Mutating an antibody Fv against a Symmachiella carbon storage regulator

The target's very first residue, a methionine, lay where loops from both antibody chains met in the starting complex. That target was the carbon storage regulator from Symmachiella, possibly just one domain of it, and the binder was an antibody Fv. All structures and outcomes here were computed rather than measured, and may not reflect real binding.

Target sequence: MLVLTREVGQKVMFNGDIAATVSVIGRDFCDVNISHRDGRPISNVTLRIGMSRQELAHGVWGHLVRLTAQEKAHFAFEIPEGVTFAREA

Starting binder: VH: EVQLLESGGGLVQPGGSLRLSCAASGFTVYDYSMSWVRQAPGKGLEWVSTIPANSNLTYDAESVKGRFTISRDNSKNTLYLQMNSLRAEDTAVYYCAKYDEVQIGDEIILYLDPWGQGTLVTVSS VL: QSALTQPRSVSGSPGQSVTISCTGTRSYIERNNDISWYQQHPGKAPKVIIYDVSRRPSGVPDRFSGSKSGNTASLTISGLQAEDEADYYCSALVNFHELFGGGTKVTVL

Co-folded model of the target and the binder:
Amino acid sequence: MLVLTREVGQKVMFNGDIAATVSVIGRDFCDVNISHRDGRPISNVTLRIGMSRQELAHGVWGHLVRLTAQEKAHFAFEIPEGVTFAREA
Amino acid sequence: EVQLLESGGGLVQPGGSLRLSCAASGFTVYDYSMSWVRQAPGKGLEWVSTIPANSNLTYDAESVKGRFTISRDNSKNTLYLQMNSLRAEDTAVYYCAKYDEVQIGDEIILYLDPWGQGTLVTVSS
Amino acid sequence: QSALTQPRSVSGSPGQSVTISCTGTRSYIERNNDISWYQQHPGKAPKVIIYDVSRRPSGVPDRFSGSKSGNTASLTISGLQAEDEADYYCSALVNFHELFGGGTKVTVL
């Protein structure tokens, strides 16, 4: 299982070609932009505390676990076999 | 002090139903991921079901999927396992366990601590 | 049957070291660091002794150590003591699914 903290602007990469970038951290939700590595947009996903997981890309699911007072979001990711996952600086 | 106390175990016939409870103190049940883990007499540990922190998602072992339902009641600070269509192979001590969280860098590491003392479920004719 | 394979038993004399292996798959062991070890004395609930492959919770003696190489995680108990006689389970956590090994009985001779 992979639970990461992310701030606005931080991202994770799937299969080296799809980026999920935190765009907004609200009081009980986060918005995540899904794009290609080159920046072409794919979708936006809203994750809310207490709501069901959402598919981010290619069978990767995410949900919002917690928001901290320092405006960091805790995300849990479900990553299927064969999908690579990396975080970028 | 974090404590977990299971109850609701007992003798039940195959095909029957039983609801296990796990009363928690020292933390808010909704704020942490929680699991049921069982152990048949003389056998090893087997994961049963998990409910993640701050979520109504559930994850079940294939052996119990469709028959068992993990849930919690935040007003009573209690985790539940509803067990339906019970079979002889469901005979076990059922442990309630909490995931502790440790932040290391940008990762949150999860492991089961503490565990309750367990409650025995016997499924027999 | 468990997908994480442990030996059924290991034994050692007081003061010696024993090592318990936990062999699994690439996804459960090699590429996954959510690996824990649980100690269970007879009639008691399990208690975590190692998490994140090699880390000890507060209160666990430093004679317990964990490591991983390839598809095998290992628990080593050095300076073996009588109270270390117990069952030991490895576990791997992937996508909120917990997978336990079959357990290893440690006997102190």

Numbering ran sequentially along each chain, without an antibody numbering scheme. Heavy-chain CDR-H3 lay along the target's first strand, from V3 to R6, and also reached R66 and R87. CDR-H2 met the loop from target I49 to R53, while the light chain touched target M1 and the stretch around E78. Each design was compared with the parent sequence, meaning the best one up to that point.

When heavy-chain Y59R was introduced, the predicted complex was far weaker. This CDR-H2 tyrosine had rested against target E78 and hydrogen-bonded to it. Arginine might seem a natural partner for glutamate, but the mutant could not be placed reliably on the target. Losing the ring, or bringing positive charge near target R53, may have been responsible.

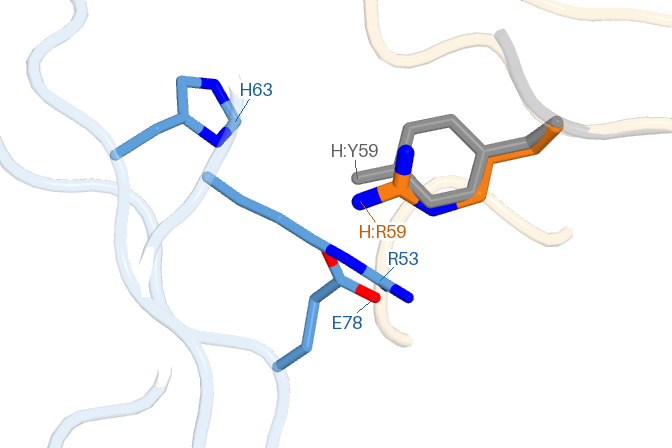
Heavy-chain Y59R laid onto the parent's pose near target R53, H63 and E78, with the old side chain gray, the new one orange and target residues blue. Throughout, dashed lines are the polar contacts of just the one model drawn; some don't hold up in repeat predictions, and the text doesn't count them.

Our model estimated that heavy-chain P52I boosted binding. Proline at this CDR-H2 position had only grazed target H63, whereas isoleucine settled against it. Elsewhere, heavy-chain Q103 gained a hydrogen bond to target T5, while light-chain D34 lost its bond to the target M1 backbone. A larger hydrophobic side chain, or freedom from proline's rigid backbone, probably improved the fit. This design became the parent sequence.

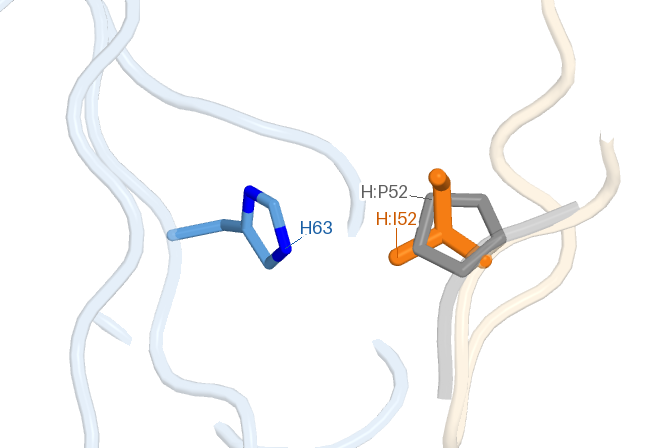
Heavy-chain P52I beside target H63.

On a computed first look, heavy-chain I108K seemed to hurt binding badly. In CDR-H3, I108 had paired its backbone with target V3 and pressed its side chain against V3 and H74. With lysine, no dependable binding arrangement emerged. A charge was probably hard to accommodate on this largely nonpolar patch, especially with target R66 nearby.

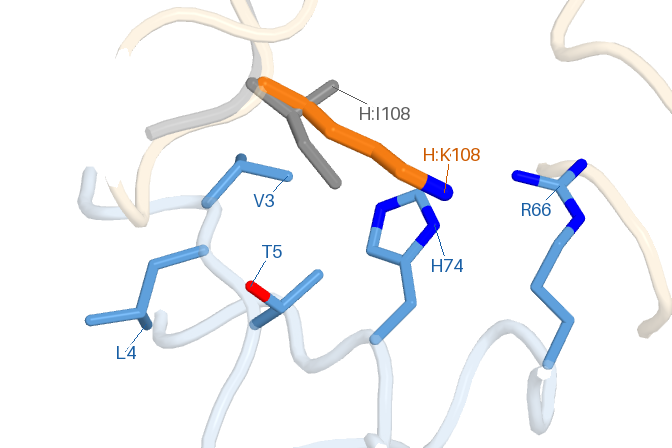
Heavy-chain I108K overlaid on the parent's pose, with target V3, L4, T5, R66 and H74.

The heavy-chain E101D substitution sharply reduced predicted affinity. E101, also in CDR-H3, had formed a salt bridge with target R66, and the mutant's position on the target was uncertain. Aspartate keeps the charge but is one carbon shorter, which suggested that reach mattered here.

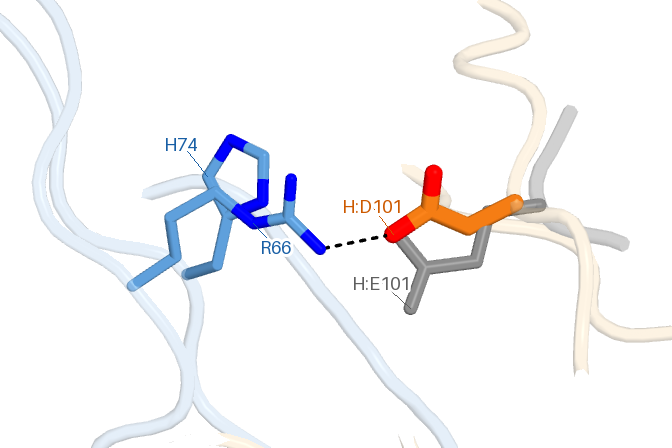
Heavy-chain E101D with target R66 and H74.

The next mutation was light-chain D34E, and the modelled outcome was a steep decline. Both acids at this CDR-L1 position merely brushed target M1, so the contacts did not explain the drop. The longer side chain may have pushed negative charge into an unsuitable spot.

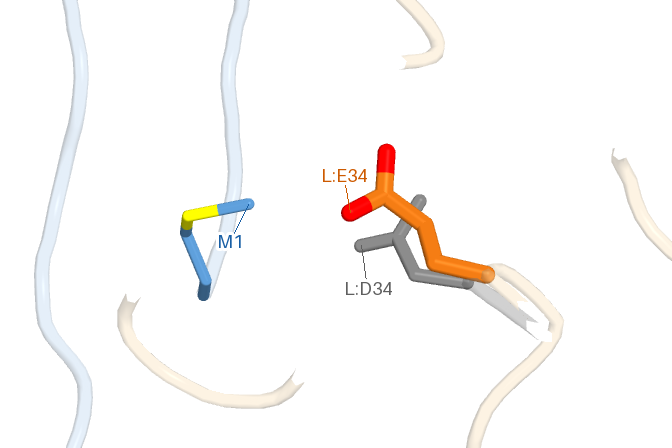
Light-chain D34E beside target M1.

The heavy-chain D106G mutant looked like a large step backward in the predictions. This CDR-H3 aspartate had joined its backbone to target T5 and formed salt bridges with R6 and R87. The glycine version yielded no trustworthy complex. Glycine removes the charge and makes a backbone more flexible, so it may have cost both the salt bridges and the strand pairing.

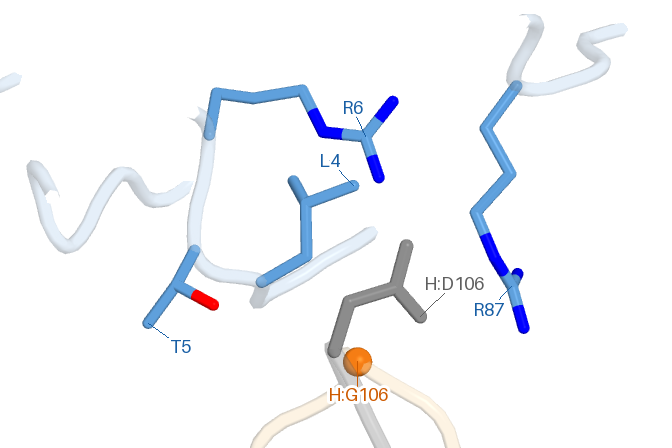
Heavy-chain D106G superimposed on the parent's pose, with target L4, T5, R6 and R87.

With light-chain D34Y, the complex was predicted to be tighter. Where aspartate had hardly reached target M1, tyrosine lay against M1 and L2 and hydrogen-bonded to the V3 backbone. The gain could have come from those contacts or from removing an acid beside a hydrophobic stretch. The mutation was carried forward alongside heavy-chain P52I.

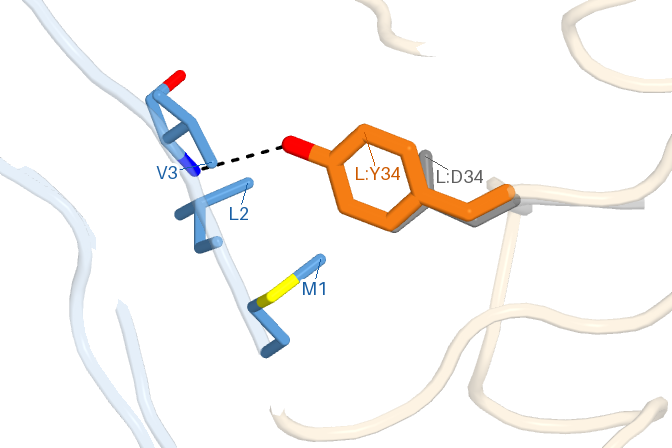
Light-chain D34Y with target M1, L2 and V3.

Our model estimated that heavy-chain I52L strengthened binding. In the current parent, isoleucine made only glancing contact with target H63, and leucine did no more. Nearby, however, heavy-chain L57 regained contact with target S52, and light-chain F96 with H63. Leucine branches farther from the backbone, which perhaps let its neighbors sit better. It replaced isoleucine in the parent sequence.

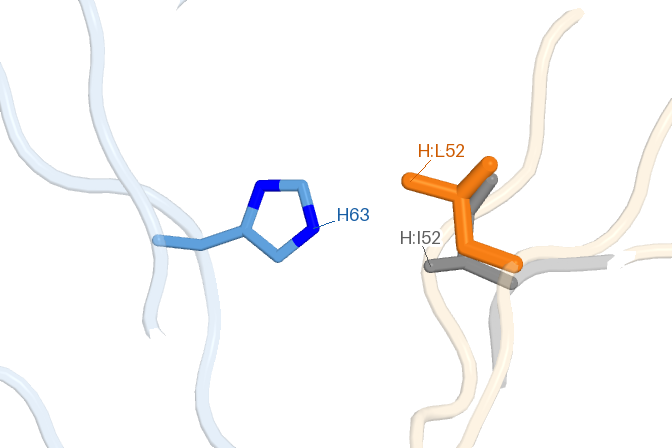
Heavy-chain I52L next to target H63.

At first pass, light-chain N95Y seemed to hurt predicted binding. The CDR-L3 asparagine had touched target E78 and hydrogen-bonded to the I79 backbone. Tyrosine spread across target M1, R53 and E78 but gave up that bond. Despite some new contacts elsewhere, heavy-chain N54 and Y59 also lost hydrogen bonds, to target G50 and E78 respectively. The bulky ring apparently disturbed more than it added.

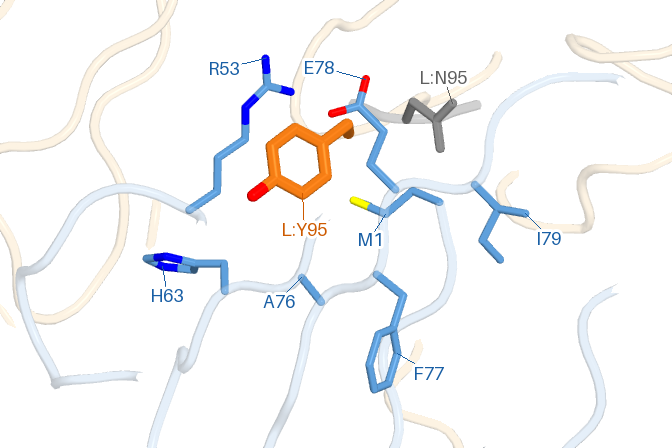
Light-chain N95Y among target M1, R53, H63, A76, F77, E78 and I79.

The heavy-chain I108W substitution lowered the expected affinity. Tryptophan preserved the backbone pairing with target V3 and the parent's contacts with V3, L4 and H74. It also hydrogen-bonded to target T5, but heavy-chain Q103 lost its own bond to that residue. Taken with the lysine result, this suggested a site suited to a compact hydrophobic side chain.

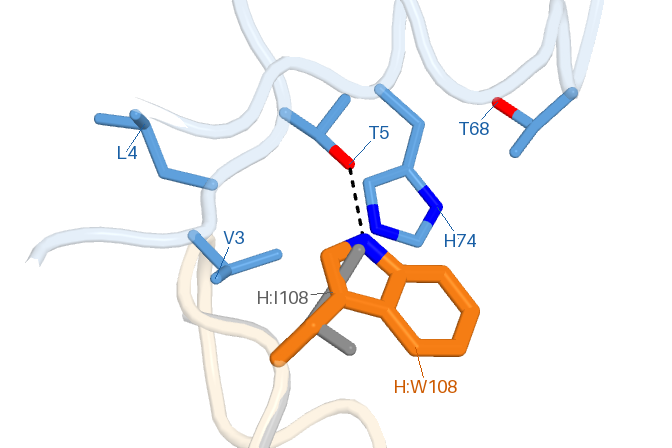
Heavy-chain I108W with target V3, L4, T5, T68 and H74.

Light-chain Y34F came next, with essentially no change in computed binding. Tyrosine in this parent leaned on target M1 and V3, and phenylalanine did the same without the hydrogen bond to the V3 backbone. That bond therefore appeared dispensable. The parent kept its tyrosine.

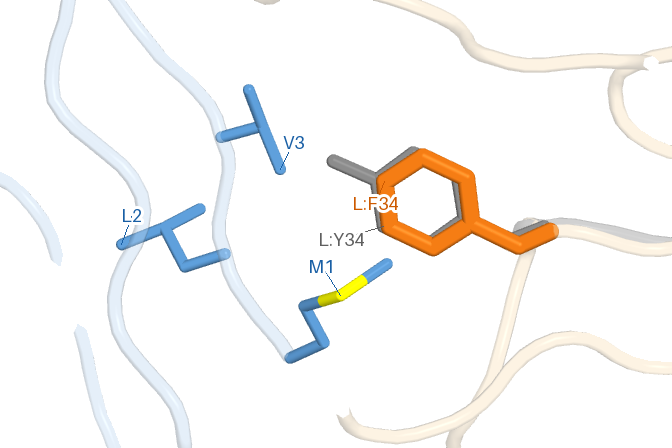
Light-chain Y34F alongside target M1, L2 and V3.

The light-chain F96Y mutant looked like a wash in the model. Either ring at this CDR-L3 position nestled among target M1, H63, A76 and E78. The added hydroxyl seemed to be tolerated without finding a useful partner, and phenylalanine stayed.

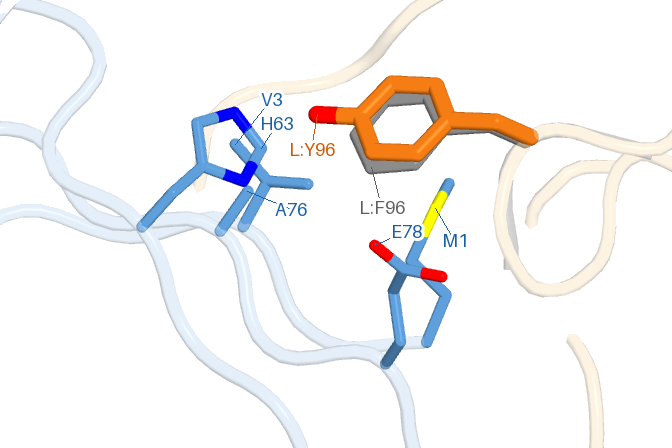
Light-chain F96Y amid target M1, V3, H63, A76 and E78.

When heavy-chain E101Q was introduced, the modelled complex was much weaker. Glutamine has glutamate's length without its charge, and the salt bridge to target R66 dwindled to a faint contact. Heavy-chain N54 and Y59 also lost their hydrogen bonds to the target, and new contacts elsewhere did not compensate. Together, E101D and E101Q implied that this position needed both charge and length.

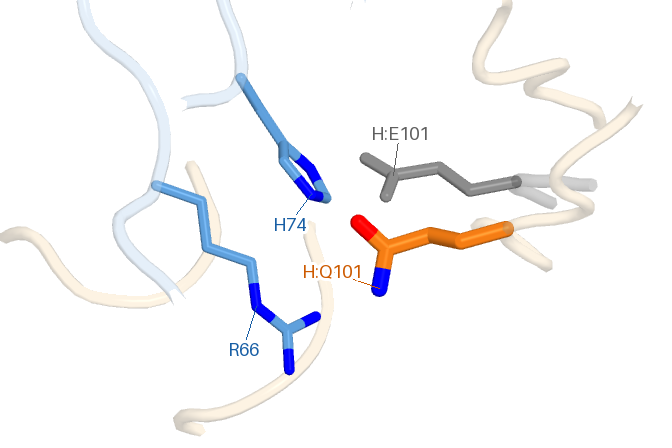
Heavy-chain E101Q near target R66 and H74.

Our model estimated that heavy-chain L57E left binding about the same. This CDR-H2 leucine had lain against target S52 and H63. Glutamate instead hydrogen-bonded to S52 and formed a salt bridge with R53. The polar gains may simply have offset the lost hydrophobic contact and the cost of stripping water from a charge. Leucine was retained.

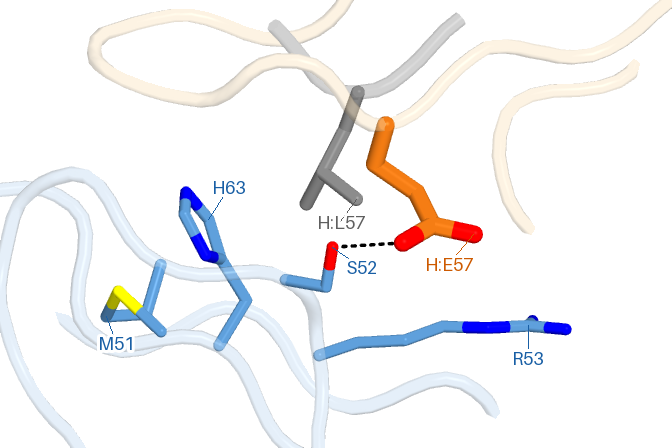
Heavy-chain L57E with target M51, S52, R53 and H63.

A quick computed look at light-chain S27G suggested it was binding-neutral. The CDR-L1 serine had touched target E81, while glycine made no lasting contact. Neighboring light-chain R26 formed a salt bridge with E81 instead, possibly making up for the loss. The mutation was not adopted.

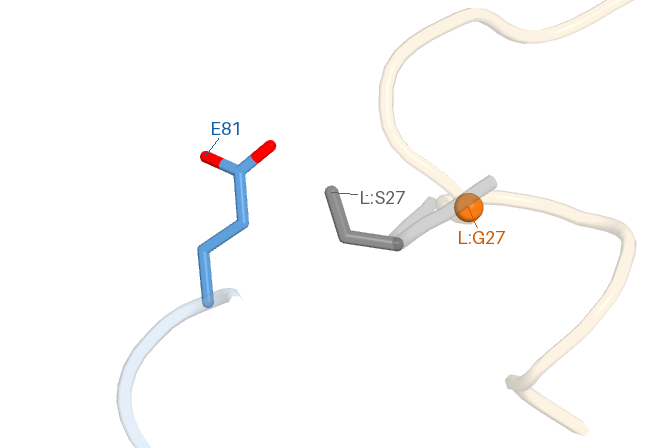
Light-chain S27G near target E81.

The light-chain Y34R substitution was roughly neutral for predicted affinity. Arginine surrendered tyrosine's contacts with target M1 and V3 and held no stable ones of its own, although heavy-chain L57 picked up target R53. Tyrosine, phenylalanine and arginine thus performed alike, while both acids had fared worse. The earlier benefit of D34Y probably owed more to removing negative charge than to adding a ring. Tyrosine remained in place.

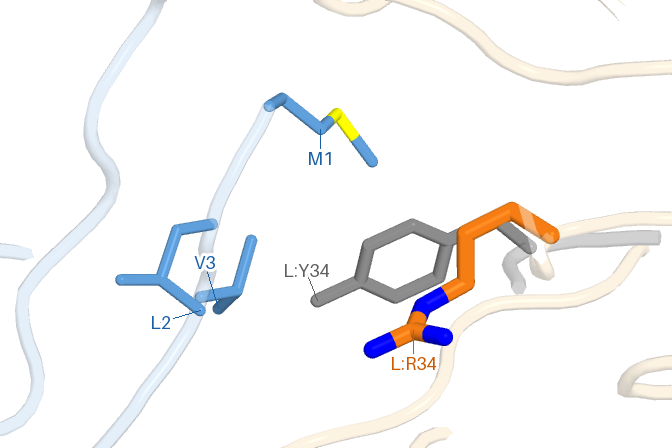
Light-chain Y34R with target M1, L2 and V3.

Another mutation, heavy-chain E107M, brought a predicted improvement. The CDR-H3 glutamate had formed a salt bridge with target R87. Methionine gave this up but stayed against R87 and also reached target L2, while heavy-chain L57 gained contact with target R53. Since heavy-chain D106 already paired with R87, the extra acid may have been worth less than a flexible hydrophobic side chain. This design became the parent sequence.

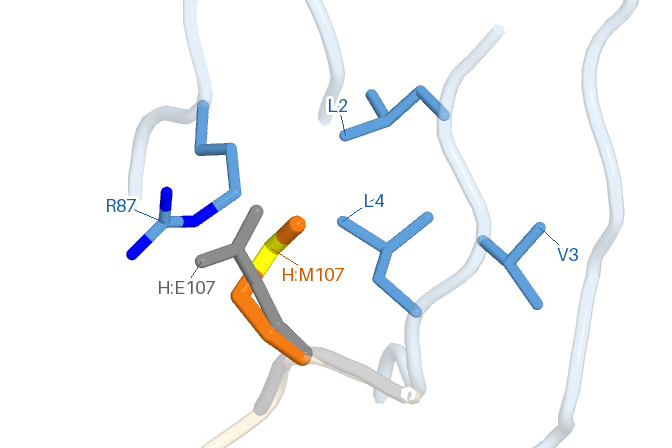
Heavy-chain E107M with target L2, V3, L4 and R87.

The light-chain S27N mutant looked much like its parent in predicted binding. Asparagine touched target E81 just as serine had. Along with the glycine result, this suggested that little depended on this side chain, and serine was kept.

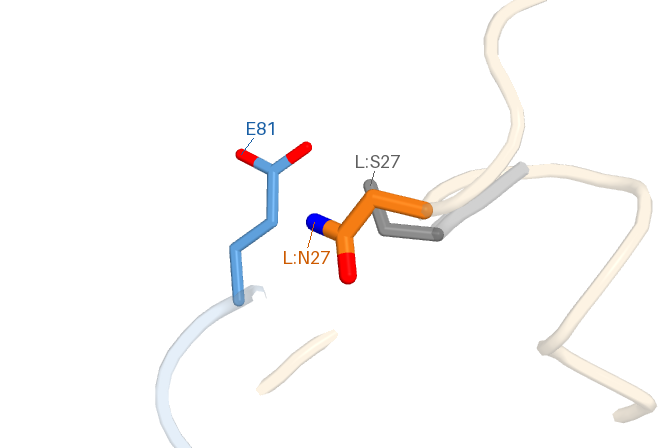
Light-chain S27N beside target E81.

The best design overall carried heavy-chain P52L+E107M and light-chain D34Y. It was predicted to bind far better than the starting antibody, and its interface was modelled with confidence.

Final binder: VH: EVQLLESGGGLVQPGGSLRLSCAASGFTVYDYSMSWVRQAPGKGLEWVSTILANSNLTYDAESVKGRFTISRDNSKNTLYLQMNSLRAEDTAVYYCAKYDEVQIGDMIILYLDPWGQGTLVTVSS VL: QSALTQPRSVSGSPGQSVTISCTGTRSYIERNNYISWYQQHPGKAPKVIIYDVSRRPSGVPDRFSGSKSGNTASLTISGLQAEDEADYYCSALVNFHELFGGGTKVTVL

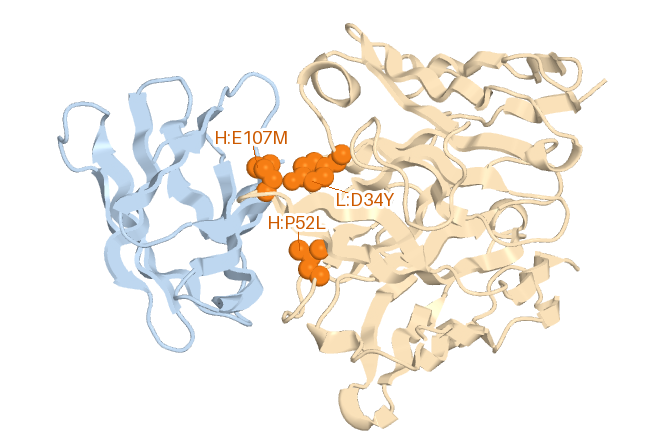
The whole final complex, with the target pale blue, the binder pale orange and side chains that differ from the start as orange spheres.

For this target, the predictions favored a CDR-H3 that paired its backbone with V3 and T5 and placed acids against the target's arginines. Heavy-chain 101 needed glutamate's charge and reach for target R66, and heavy-chain 106 was best left as aspartate for R6 and R87. Beside these, the model preferred hydrophobic residues: methionine at heavy-chain 107, against target L2 and R87, and a compact isoleucine at 108, against V3, L4 and H74.

Around target H63 and E78, the predictions favored leucine at heavy-chain 52, tyrosine at heavy-chain 59 and a small hydrogen-bonding asparagine at light-chain 95, with either phenylalanine or tyrosine serving at light-chain 96. Light-chain 34, by target M1, did best with a non-acidic residue, while heavy-chain 57 and light-chain 27 tolerated the alternatives tried.

The changes to avoid, according to the model, were shortening or neutralizing heavy-chain E101, glycine at heavy-chain 106, positive charge at heavy-chain 59 or 108, large rings at heavy-chain 108 or light-chain 95, and an acid at light-chain 34. Added contacts alone were a poor guide to predicted binding, especially when existing hydrogen bonds were lost in exchange.